# Fitting an antibody to a charged helical face of NADH dehydrogenase 1 alpha subcomplex subunit 2

A surface that interleaves acidic, basic and nonpolar side chains poses an awkward problem: a binder must cover the greasy patches while compensating any charges it strips of water. Here an antibody Fv faced such a site, made of helices and neighbouring strands, on eukaryotic NADH dehydrogenase [ubiquinone] 1 alpha subcomplex subunit 2.

Target sequence: MAAAVVRGLGSALAKNLREIRIHVCQTSAASKGTRDFVEQHYVDLKRANADFPILVRECSGVEARLWARYDLGKERSVSLDNMSVDQVAQSLHTLVQAKP

Starting antibody: VH: QVQLVQSGAEVKKPGASVKVSCKASGYTSSIFLISWVRQAPGQGIEWMGWITLKSGLTNYAQKVQGRVTMTTDRSTSTAYMDLRSLRSDDTAVYYCARSFRFPKGGGITASSMQVWGQGTTVTVSS VL: DVVMTQSPLSLPVTLGQPASISCRSSQSLLDSDGDTRLNWFQQRPGQSPRRLIYKVSNQSSGVPDRFSGSGSGTDFTLKISRVEAEDVGFYYCMQNLPTPYTFGGGTKVEIK

Predicted starting complex, target first:
């Protein structure tokens, strides 16, 4: 499911977004799905969107969170705490399609 | 787009040094690191170490400790592996491979090597 | 250092038949997250290594479904369900838990 979601996004991140940021704790159980998503899918996502900023920020104790930056400095975020890899992928898809 | 391009083949004499480059085009995130491995003719694969692209932190295999220096040039997204005091048993194909520091554990944890350079043949002969 | 022992060293196979490669580590590869850090690489003649499998059983992107990984603890297996001509080459297991990261000695797969 997550692999299909990432394939479906293809090279389209820059159409609607200017940047994504992923905040993640290195050790917490709540961030495990986010850590796994980065390990499993970051390379394919970056290959398809080579010039698009995909930032991964690790900090002890941080809530796992996905940030999207749109035009005019507008931002949205969603908590990734306790999400599975598939739920993280779906959250990314939802943010790519949002219109803030 | 995510490509690792290595410098060309080298022929060296024992005692010389070699510096292999690895350009990591298409990577902009600070979490990337480059692993270096080598493969002697007809032999298996030996890990030499890694370097983080942004901060330049290194981890060297004990077998090459003291003879290897890994560096980066952030302006060109290029990693370098400098191996000194070459011996005939350093004859190998040298590969760079991209891993990234993924957020796990208390230190630096590298993903397994998914993206590989084309290899650089280094021949050390008298 | 973690020693990775592969068997067999040479594996002649018939096209369309299954193949199985074993790898044993000298210690557990289980990390603090409960993931097992065992990987499989393919190296076709004259090419760079290519990652097939990571964390025991996860297929890398673009890897055919006929490749599968299994195992736990210190014993791991790569299976090819139906060998094709393009599968000729060397296969290596590799651990990325403690440094130095270490590879098995390799298994040569060839068509008989």
């Amino acid at each position: 499911m997550a692999a299909a979601v990432v394939r479906g996004l293809g090279s389209a991140l820059a159409k609607n977004l200017r940047e994504i940021r992923i905040h993640v704790c290195q050790t917490s159980a709540a961030s495990k799905g986010t850590r796994d998503f980065v390990e499993q899918h970051y390379v394919d996502l970056k290959r398809a969107n080579a010039d698009f900023p995909i930032l991964v920020r690790e900090c002890s104790g941080v809530e796992a969170r996905l940030w999207a930056r749109y035009d005019l400095g507008k931002e949205r975020s969603v908590s990734l705490d306790n999400m599975s890899v598939d739920q993280v992928a779906q959250s990314l898809h939802t943010l790519v399609q949002a219109k803030p | 787009q995510v490509q690792l391009v290595q410098s060309g083949a080298e022929v060296k004499k024992p005692g010389a040094s070699v510096k292999v480059s690895c350009k990591a085009s298409g990577y902009t995130s600070s979490i990337f690191l480059i692993s270096w491995v080598r493969q002697a003719p007809g032999q298996g694969i030996e890990w030499m170490g890694w370097i983080t692209l942004k901060s330049g932190l290194t981890n060297y295999a004990q077998k090459v400790q003291g003879r290897v220096t890994m560096t980066t040039d952030r302006s060109t997204s290029t990693a370098y592996m400098d191996l000194r005091s070459l011996r005939s048993d350093d004859t190998a194909v040298y590969y760079c491979a991209r891993s990234f520091r993924f957020p796990k554990g208390g230190g630096i944890t590298a993903s397994s090597m998914q993206v590989w350079g084309q290899g650089t043949t280094v021949t050390v002969s008298s | 250092d973690v020693v990775m022992t592969q068997s067999p060293l040479s594996l002649p196979v018939t096209l369309g038949q299954p193949a199985s490669i074993s790898c044993r580590s000298s210690q557990s590869l289980l990390d603090s997250d409960g993931d097992t850090r065992l990987n499989w690489f393919q190296q076709r003649p004259g090419q760079s290594p290519r990652r097939l499998i990571y964390k025991v059983s996860n297929q890398s992107s673009g890897v055919p479904d006929r490749f599968s990984g299994s195992g736990s603890g210190t014993d791991f297996t790569l299976k090819i369900s139906r060998v094709e001509a393009e599968d000729v080459g060397f296969y290596y297991c590799m651990q990325n838990l403690p440094t130095p990261y270490t590879f098995g000695g390799g298994t040569k797969v060839e068509i008989k």

All structures and effects on binding were computed, reflecting a structure prediction model's judgement of the interface and no measurement. Numbering runs sequentially along each chain, without a standard antibody scheme. Each mutant was built on and compared with the working design, the best up to that point.

## Heavy-chain F100->R

In CDR-H3, heavy-chain F100 rested against target V38, E39 and V43. Arginine was predicted to be strongly deleterious and was discarded. The mutant could not be placed confidently on the target, perhaps because a charged group suits the two valines poorly, even with a glutamate nearby.

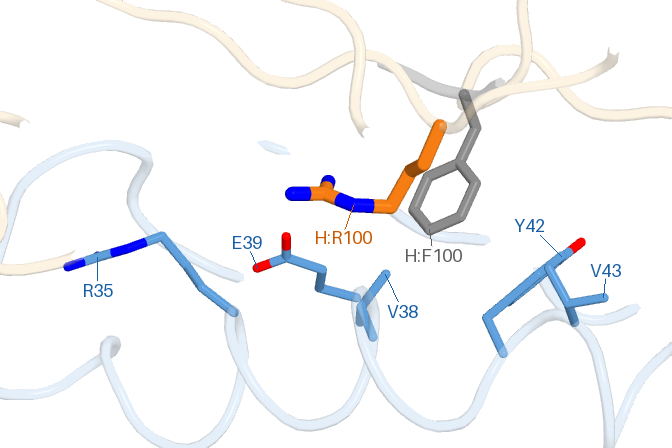
Heavy-chain F100->R near target V38, E39 and V43, with the old side chain gray, the new one orange and target residues blue. Throughout, dashed lines are the polar contacts of just the one model drawn; the discussion ignores those that don't recur across predictions.

## Light-chain D33->Q

Light-chain D33, in CDR-L1, formed a salt bridge with target R35. Glutamine was predicted to be neutral and was not kept. It hydrogen-bonded to the same arginine, although light-chain R37 lost its bridge to target E39. An uncharged polar partner apparently sufficed here.

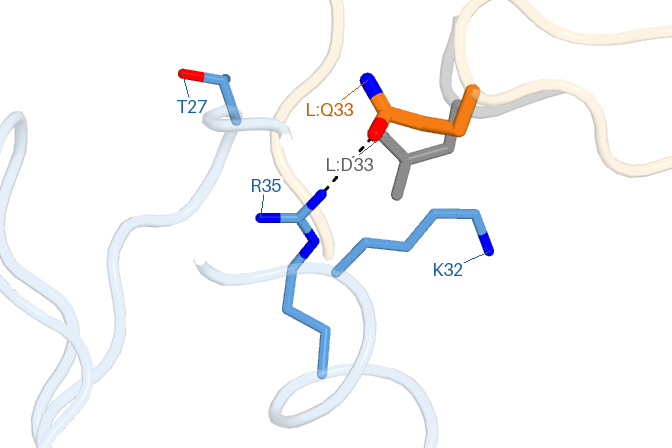
Light-chain D33->Q beside target T27, K32 and R35.

## Heavy-chain G105->L

Heavy-chain G105 joined CDR-H3 to target Q26 through a hydrogen bond between backbones. With leucine, predicted affinity hardly moved, so glycine stayed. Leucine made no lasting contact, and heavy-chain F102 left target E39, suggesting that neither interaction was indispensable.

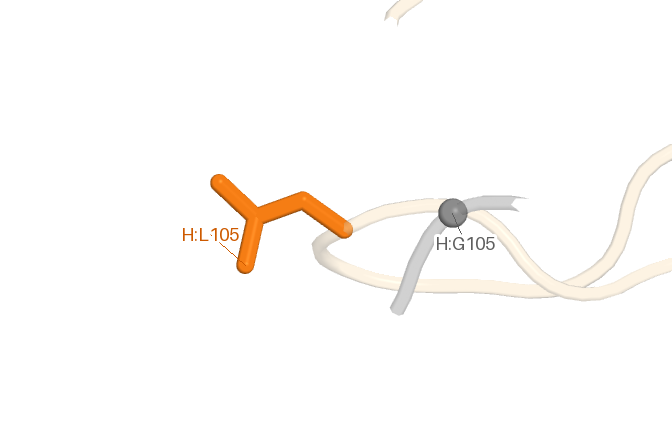
Heavy-chain G105->L, with no target residue near enough to draw.

## Light-chain D33->T/R37->Y

These CDR-L1 residues formed salt bridges with target R35 and E39, respectively. The modelled interface deteriorated sharply, and the pair was rejected. No reliable binding arrangement emerged. Removing two charge pairs may have been costly, but light-chain D33->Q had lost both bridges without penalty, so the new side chains may also have fitted badly.

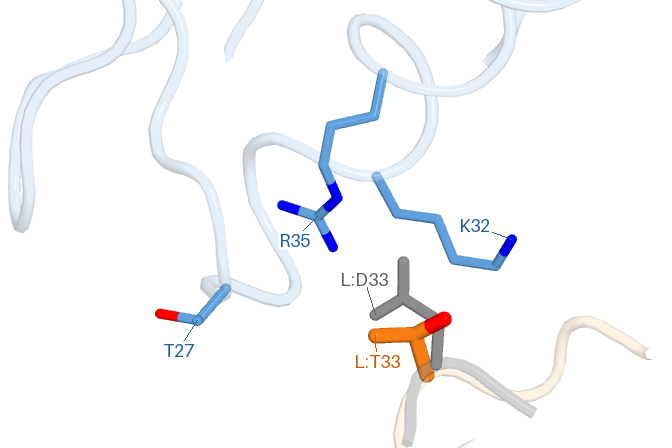
Light-chain D33->T with target T27, K32 and R35.

## Heavy-chain I31->V/K104->T

Heavy-chain I31 in CDR-H1 lay against target V56, while heavy-chain K104 in CDR-H3 only grazed target Q26 and R35. The pair was expected neither to help nor to hurt, and was set aside. Valine touched target V56 and E58, threonine found no steady partner, and heavy-chain F102 lost target E39. The lysine had probably contributed little.

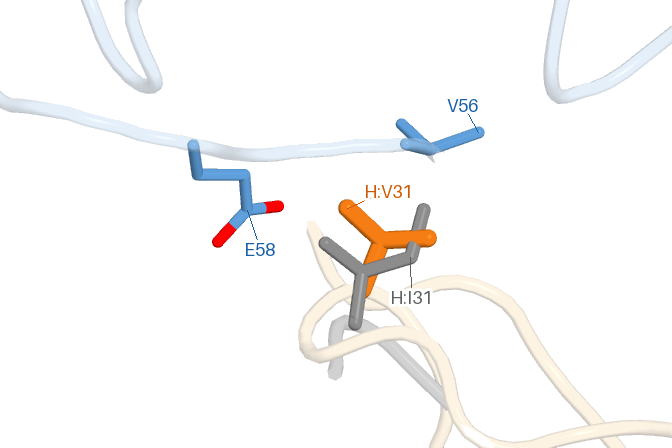
Heavy-chain I31->V beside target V56 and E58.

## Light-chain D33->E/D35->L

These CDR-L1 aspartates paired with target R35 and K32, respectively, and the second also sat near the like-charged target D36. Predicted affinity decreased greatly, so both aspartates stayed. The mutant's placement was too uncertain to assign contacts. Leucine cannot form a salt bridge and glutamate's extra length may have misplaced its charge, but the two effects were not separated.

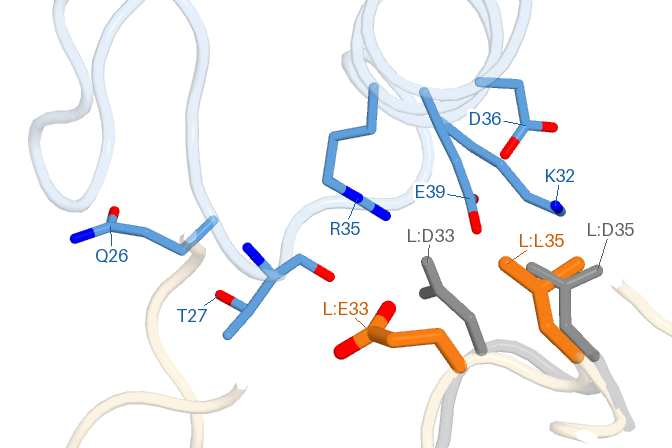
Light-chain D33->E/D35->L near target K32, R35, D36 and E39.

## Heavy-chain T28->D/S111->T

Neither heavy-chain T28 in CDR-H1 nor heavy-chain S111 in CDR-H3 touched the target consistently. The modelled interface improved, and this mutant became the working design. Aspartate formed a salt bridge with target K46, lay against target P53 and hydrogen-bonded to the backbone of target I54. Threonine met target E39 as heavy-chain F102 released it. Recruiting idle positions plausibly explains the gain, though neither mutation was tested alone.

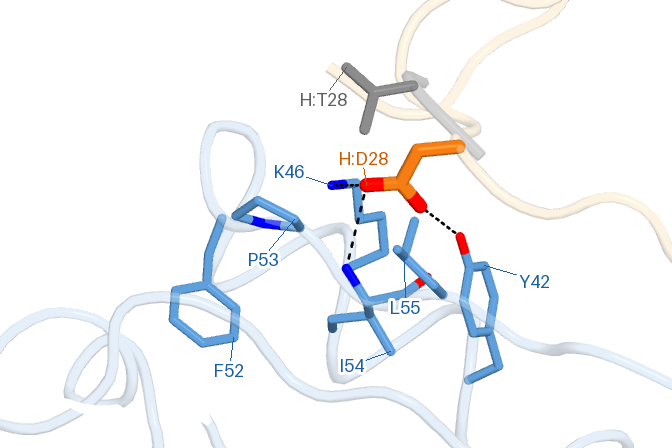
Heavy-chain T28->D among target Y42, K46, P53 and I54.

## Heavy-chain I31->L / light-chain S61->T

Heavy-chain I31 contacted target V56, and light-chain S61 in CDR-L2 hydrogen-bonded to target D44. The mutations were predicted to be neutral and were not adopted. Both contacts survived, with threonine adding some packing, while heavy-chain V2 lost target K46. These conservative replacements seemingly did the same jobs.

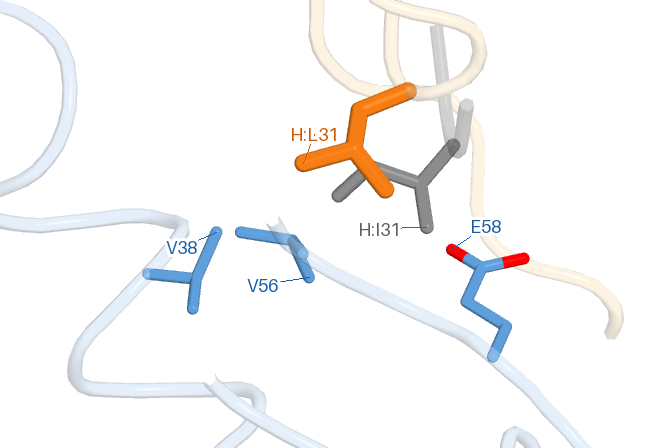
Heavy-chain I31->L with target V38, V56 and E58.

## Heavy-chain D28->Y / light-chain S61->H

Heavy-chain D28 engaged target K46, P53 and I54, and light-chain S61 bonded to target D44. This combination was expected to hurt and was dropped. Histidine kept the hydrogen bond and heavy-chain P103 gained target T27, but tyrosine made no stable contact. Losing the aspartate's interactions is therefore the likelier cause, though unproven.

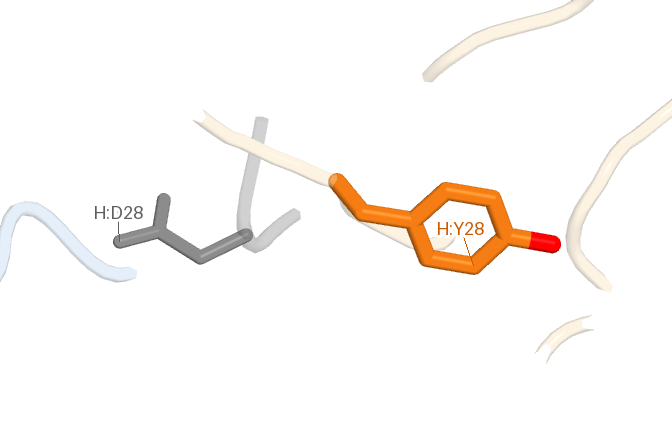
Heavy-chain D28->Y, with no target residue within drawing distance.

## Heavy-chain I31->V/P103->Q

Heavy-chain I31 touched target V56, and heavy-chain P103 in CDR-H3 leaned on target Q26. Predicted affinity was essentially unchanged, and the working design stood. Valine again reached target V56 and E58 while glutamine stayed against target Q26, so the preserved contacts may explain the tolerance.

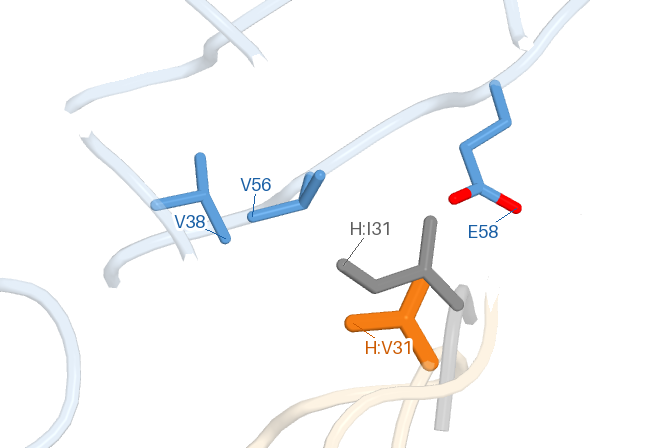
Heavy-chain I31->V near target V38, V56 and E58.

## Light-chain N58->I

Light-chain N58 in CDR-L2 had no regular partner on the target. Isoleucine was predicted to be beneficial and joined the working design. It merely brushed target Q40. Elsewhere, heavy-chain D28 gained a backbone hydrogen bond to target Y42, and heavy-chain V2 lost target K46. These small shifts do not clearly explain the gain.

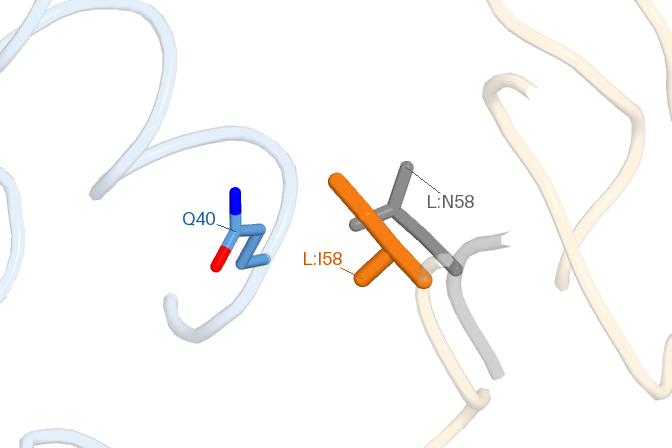
Light-chain N58->I beside target Q40.

## Heavy-chain F32->Y/P103->N

Heavy-chain F32 in CDR-H1 sat against target Y42, and heavy-chain P103 against target Q26. The modelled interface was about as good as before, and neither mutation was kept. Both partners remained, and asparagine added a hydrogen bond to target Q26. Losses may have offset it: heavy-chain Y27 left target Y42, heavy-chain D28 lost its bond to that tyrosine, and heavy-chain F100 left target V43.

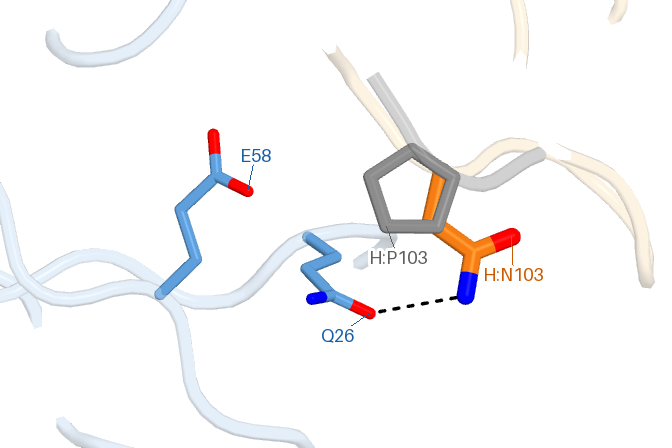
Heavy-chain P103->N with target Q26 and E58.

## Heavy-chain F100->W/T111->G

Heavy-chain F100 now covered target V38, E39, Y42 and V43, and heavy-chain T111 touched target E39. The pair was predicted to be neutral and was not carried forward. Tryptophan retained target V38 and E39, glycine made no steady contact, and heavy-chain F32 picked up target V43. The patch apparently accommodated a larger ring, at least alongside the glycine.

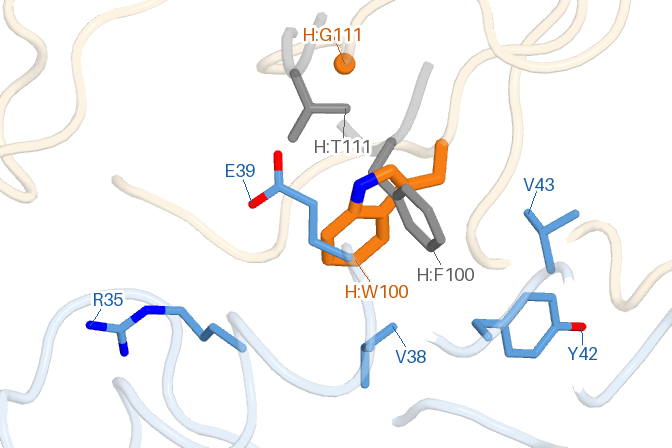
Heavy-chain F100->W/T111->G near target V38, E39, Y42 and V43.

## Heavy-chain Y27->F / light-chain D33->Y

Heavy-chain Y27 in CDR-H1 contacted target Y42 and K46, while light-chain D33 touched target K32 and bridged to target R35. Predicted affinity decreased, and the mutant was rejected. Phenylalanine lay against target Y42 and V43, but the new tyrosine only skimmed target T27, K32 and R35. The missing polar bond to that arginine is a plausible cause, although several heavy-chain contacts also rearranged.

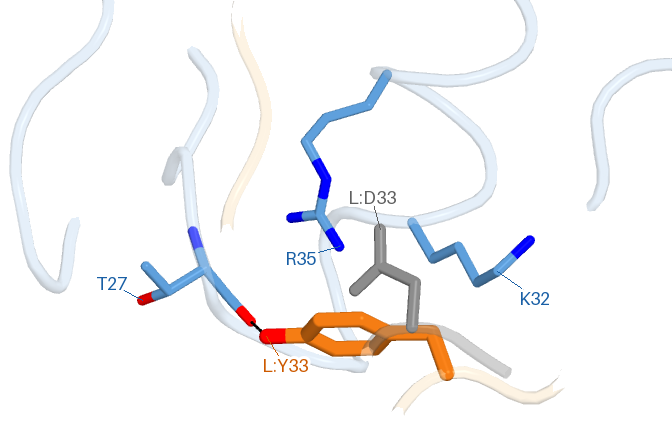
Light-chain D33->Y beside target T27, K32 and R35.

## Heavy-chain G26->V/F100->V

Heavy-chain G26 in CDR-H1 scarcely reached target K46, whereas heavy-chain F100 covered target V38, E39, Y42 and V43. Predicted affinity increased, and both mutations entered the working design. The valines made only glancing contacts, the first with target A50 and the second with target Y42 and V43.

However, heavy-chain P103 gained target V24 and V38, and heavy-chain G105 regained its backbone bond to target Q26, while heavy-chain Y27 and D28 shed contacts. A smaller side chain may have let CDR-H3 settle closer, but the credit belongs to the pair.

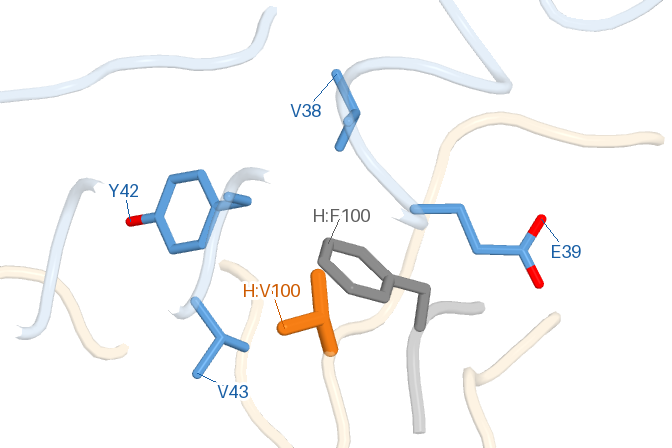
Heavy-chain F100->V with target V38, E39, Y42 and V43.

## Heavy-chain V100->F/P103->K

Heavy-chain V100 lightly touched target Y42 and V43, while heavy-chain P103 nestled among target V24, R35, V38, V56 and E58. The modelled interface deteriorated, and the pair was discarded. The antibody shifted, with phenylalanine meeting target V38, E39 and Y42 and lysine only grazing target Q26, T27 and E58. Heavy-chain G105 lost its backbone bond. Together, the larger residues probably unseated the loop.

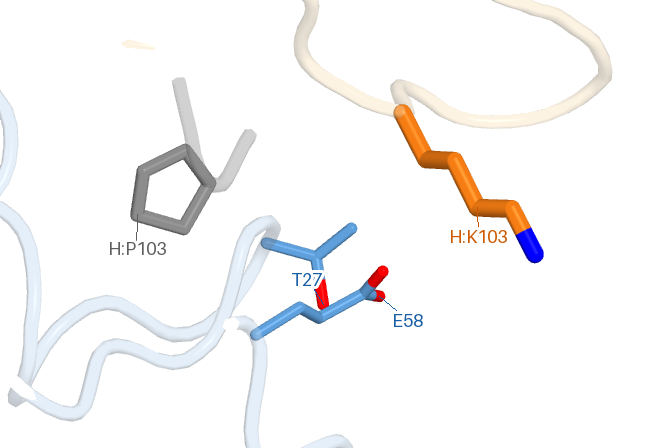
Heavy-chain P103->K near target T27 and E58.

## What this target wants from a binder

The best design carried heavy-chain G26->V/T28->D/F100->V/S111->T and light-chain N58->I. Its predicted binding was far better than the starting antibody's, with moderate confidence in the modelled interface.

Final antibody: VH: QVQLVQSGAEVKKPGASVKVSCKASVYDSSIFLISWVRQAPGQGIEWMGWITLKSGLTNYAQKVQGRVTMTTDRSTSTAYMDLRSLRSDDTAVYYCARSVRFPKGGGITATSMQVWGQGTTVTVSS VL: DVVMTQSPLSLPVTLGQPASISCRSSQSLLDSDGDTRLNWFQQRPGQSPRRLIYKVSIQSSGVPDRFSGSGSGTDFTLKISRVEAEDVGFYYCMQNLPTPYTFGGGTKVEIK

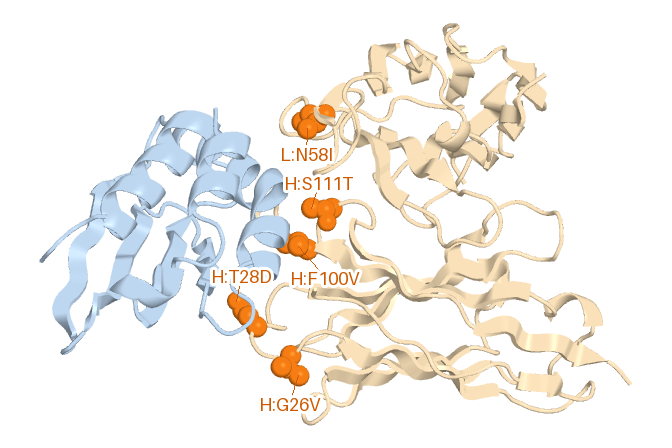
The final complex, with the target pale blue, the antibody pale orange and side chains that differ from the start as orange spheres.

The predictions favored a light chain that complements the helical charges: light-chain D33 and D35 facing target R35 and K32, and light-chain R37 and K55 facing the acidic patch around target E39. Glutamine was tolerated at light-chain position 33, but every double mutant that changed this position was expected to hurt.

On the heavy chain, they favored nonpolar packing. Heavy-chain I31 and F32 covered target V56 and Y42 and accepted similar side chains, while heavy-chain R101 supplied a salt bridge to target E58. Heavy-chain position 100 accepted hydrophobic residues of several sizes, and the best combination had valine there with a compact proline at heavy-chain position 103.

The predictions also favored keeping heavy-chain V26, D28 and T111 and light-chain I58, although only the threonine made a clear contact in the final model. They argued against arginine at heavy-chain position 100, against enlarging heavy-chain positions 100 and 103 together, and, more tentatively, against trading a salt-bridging aspartate for tyrosine.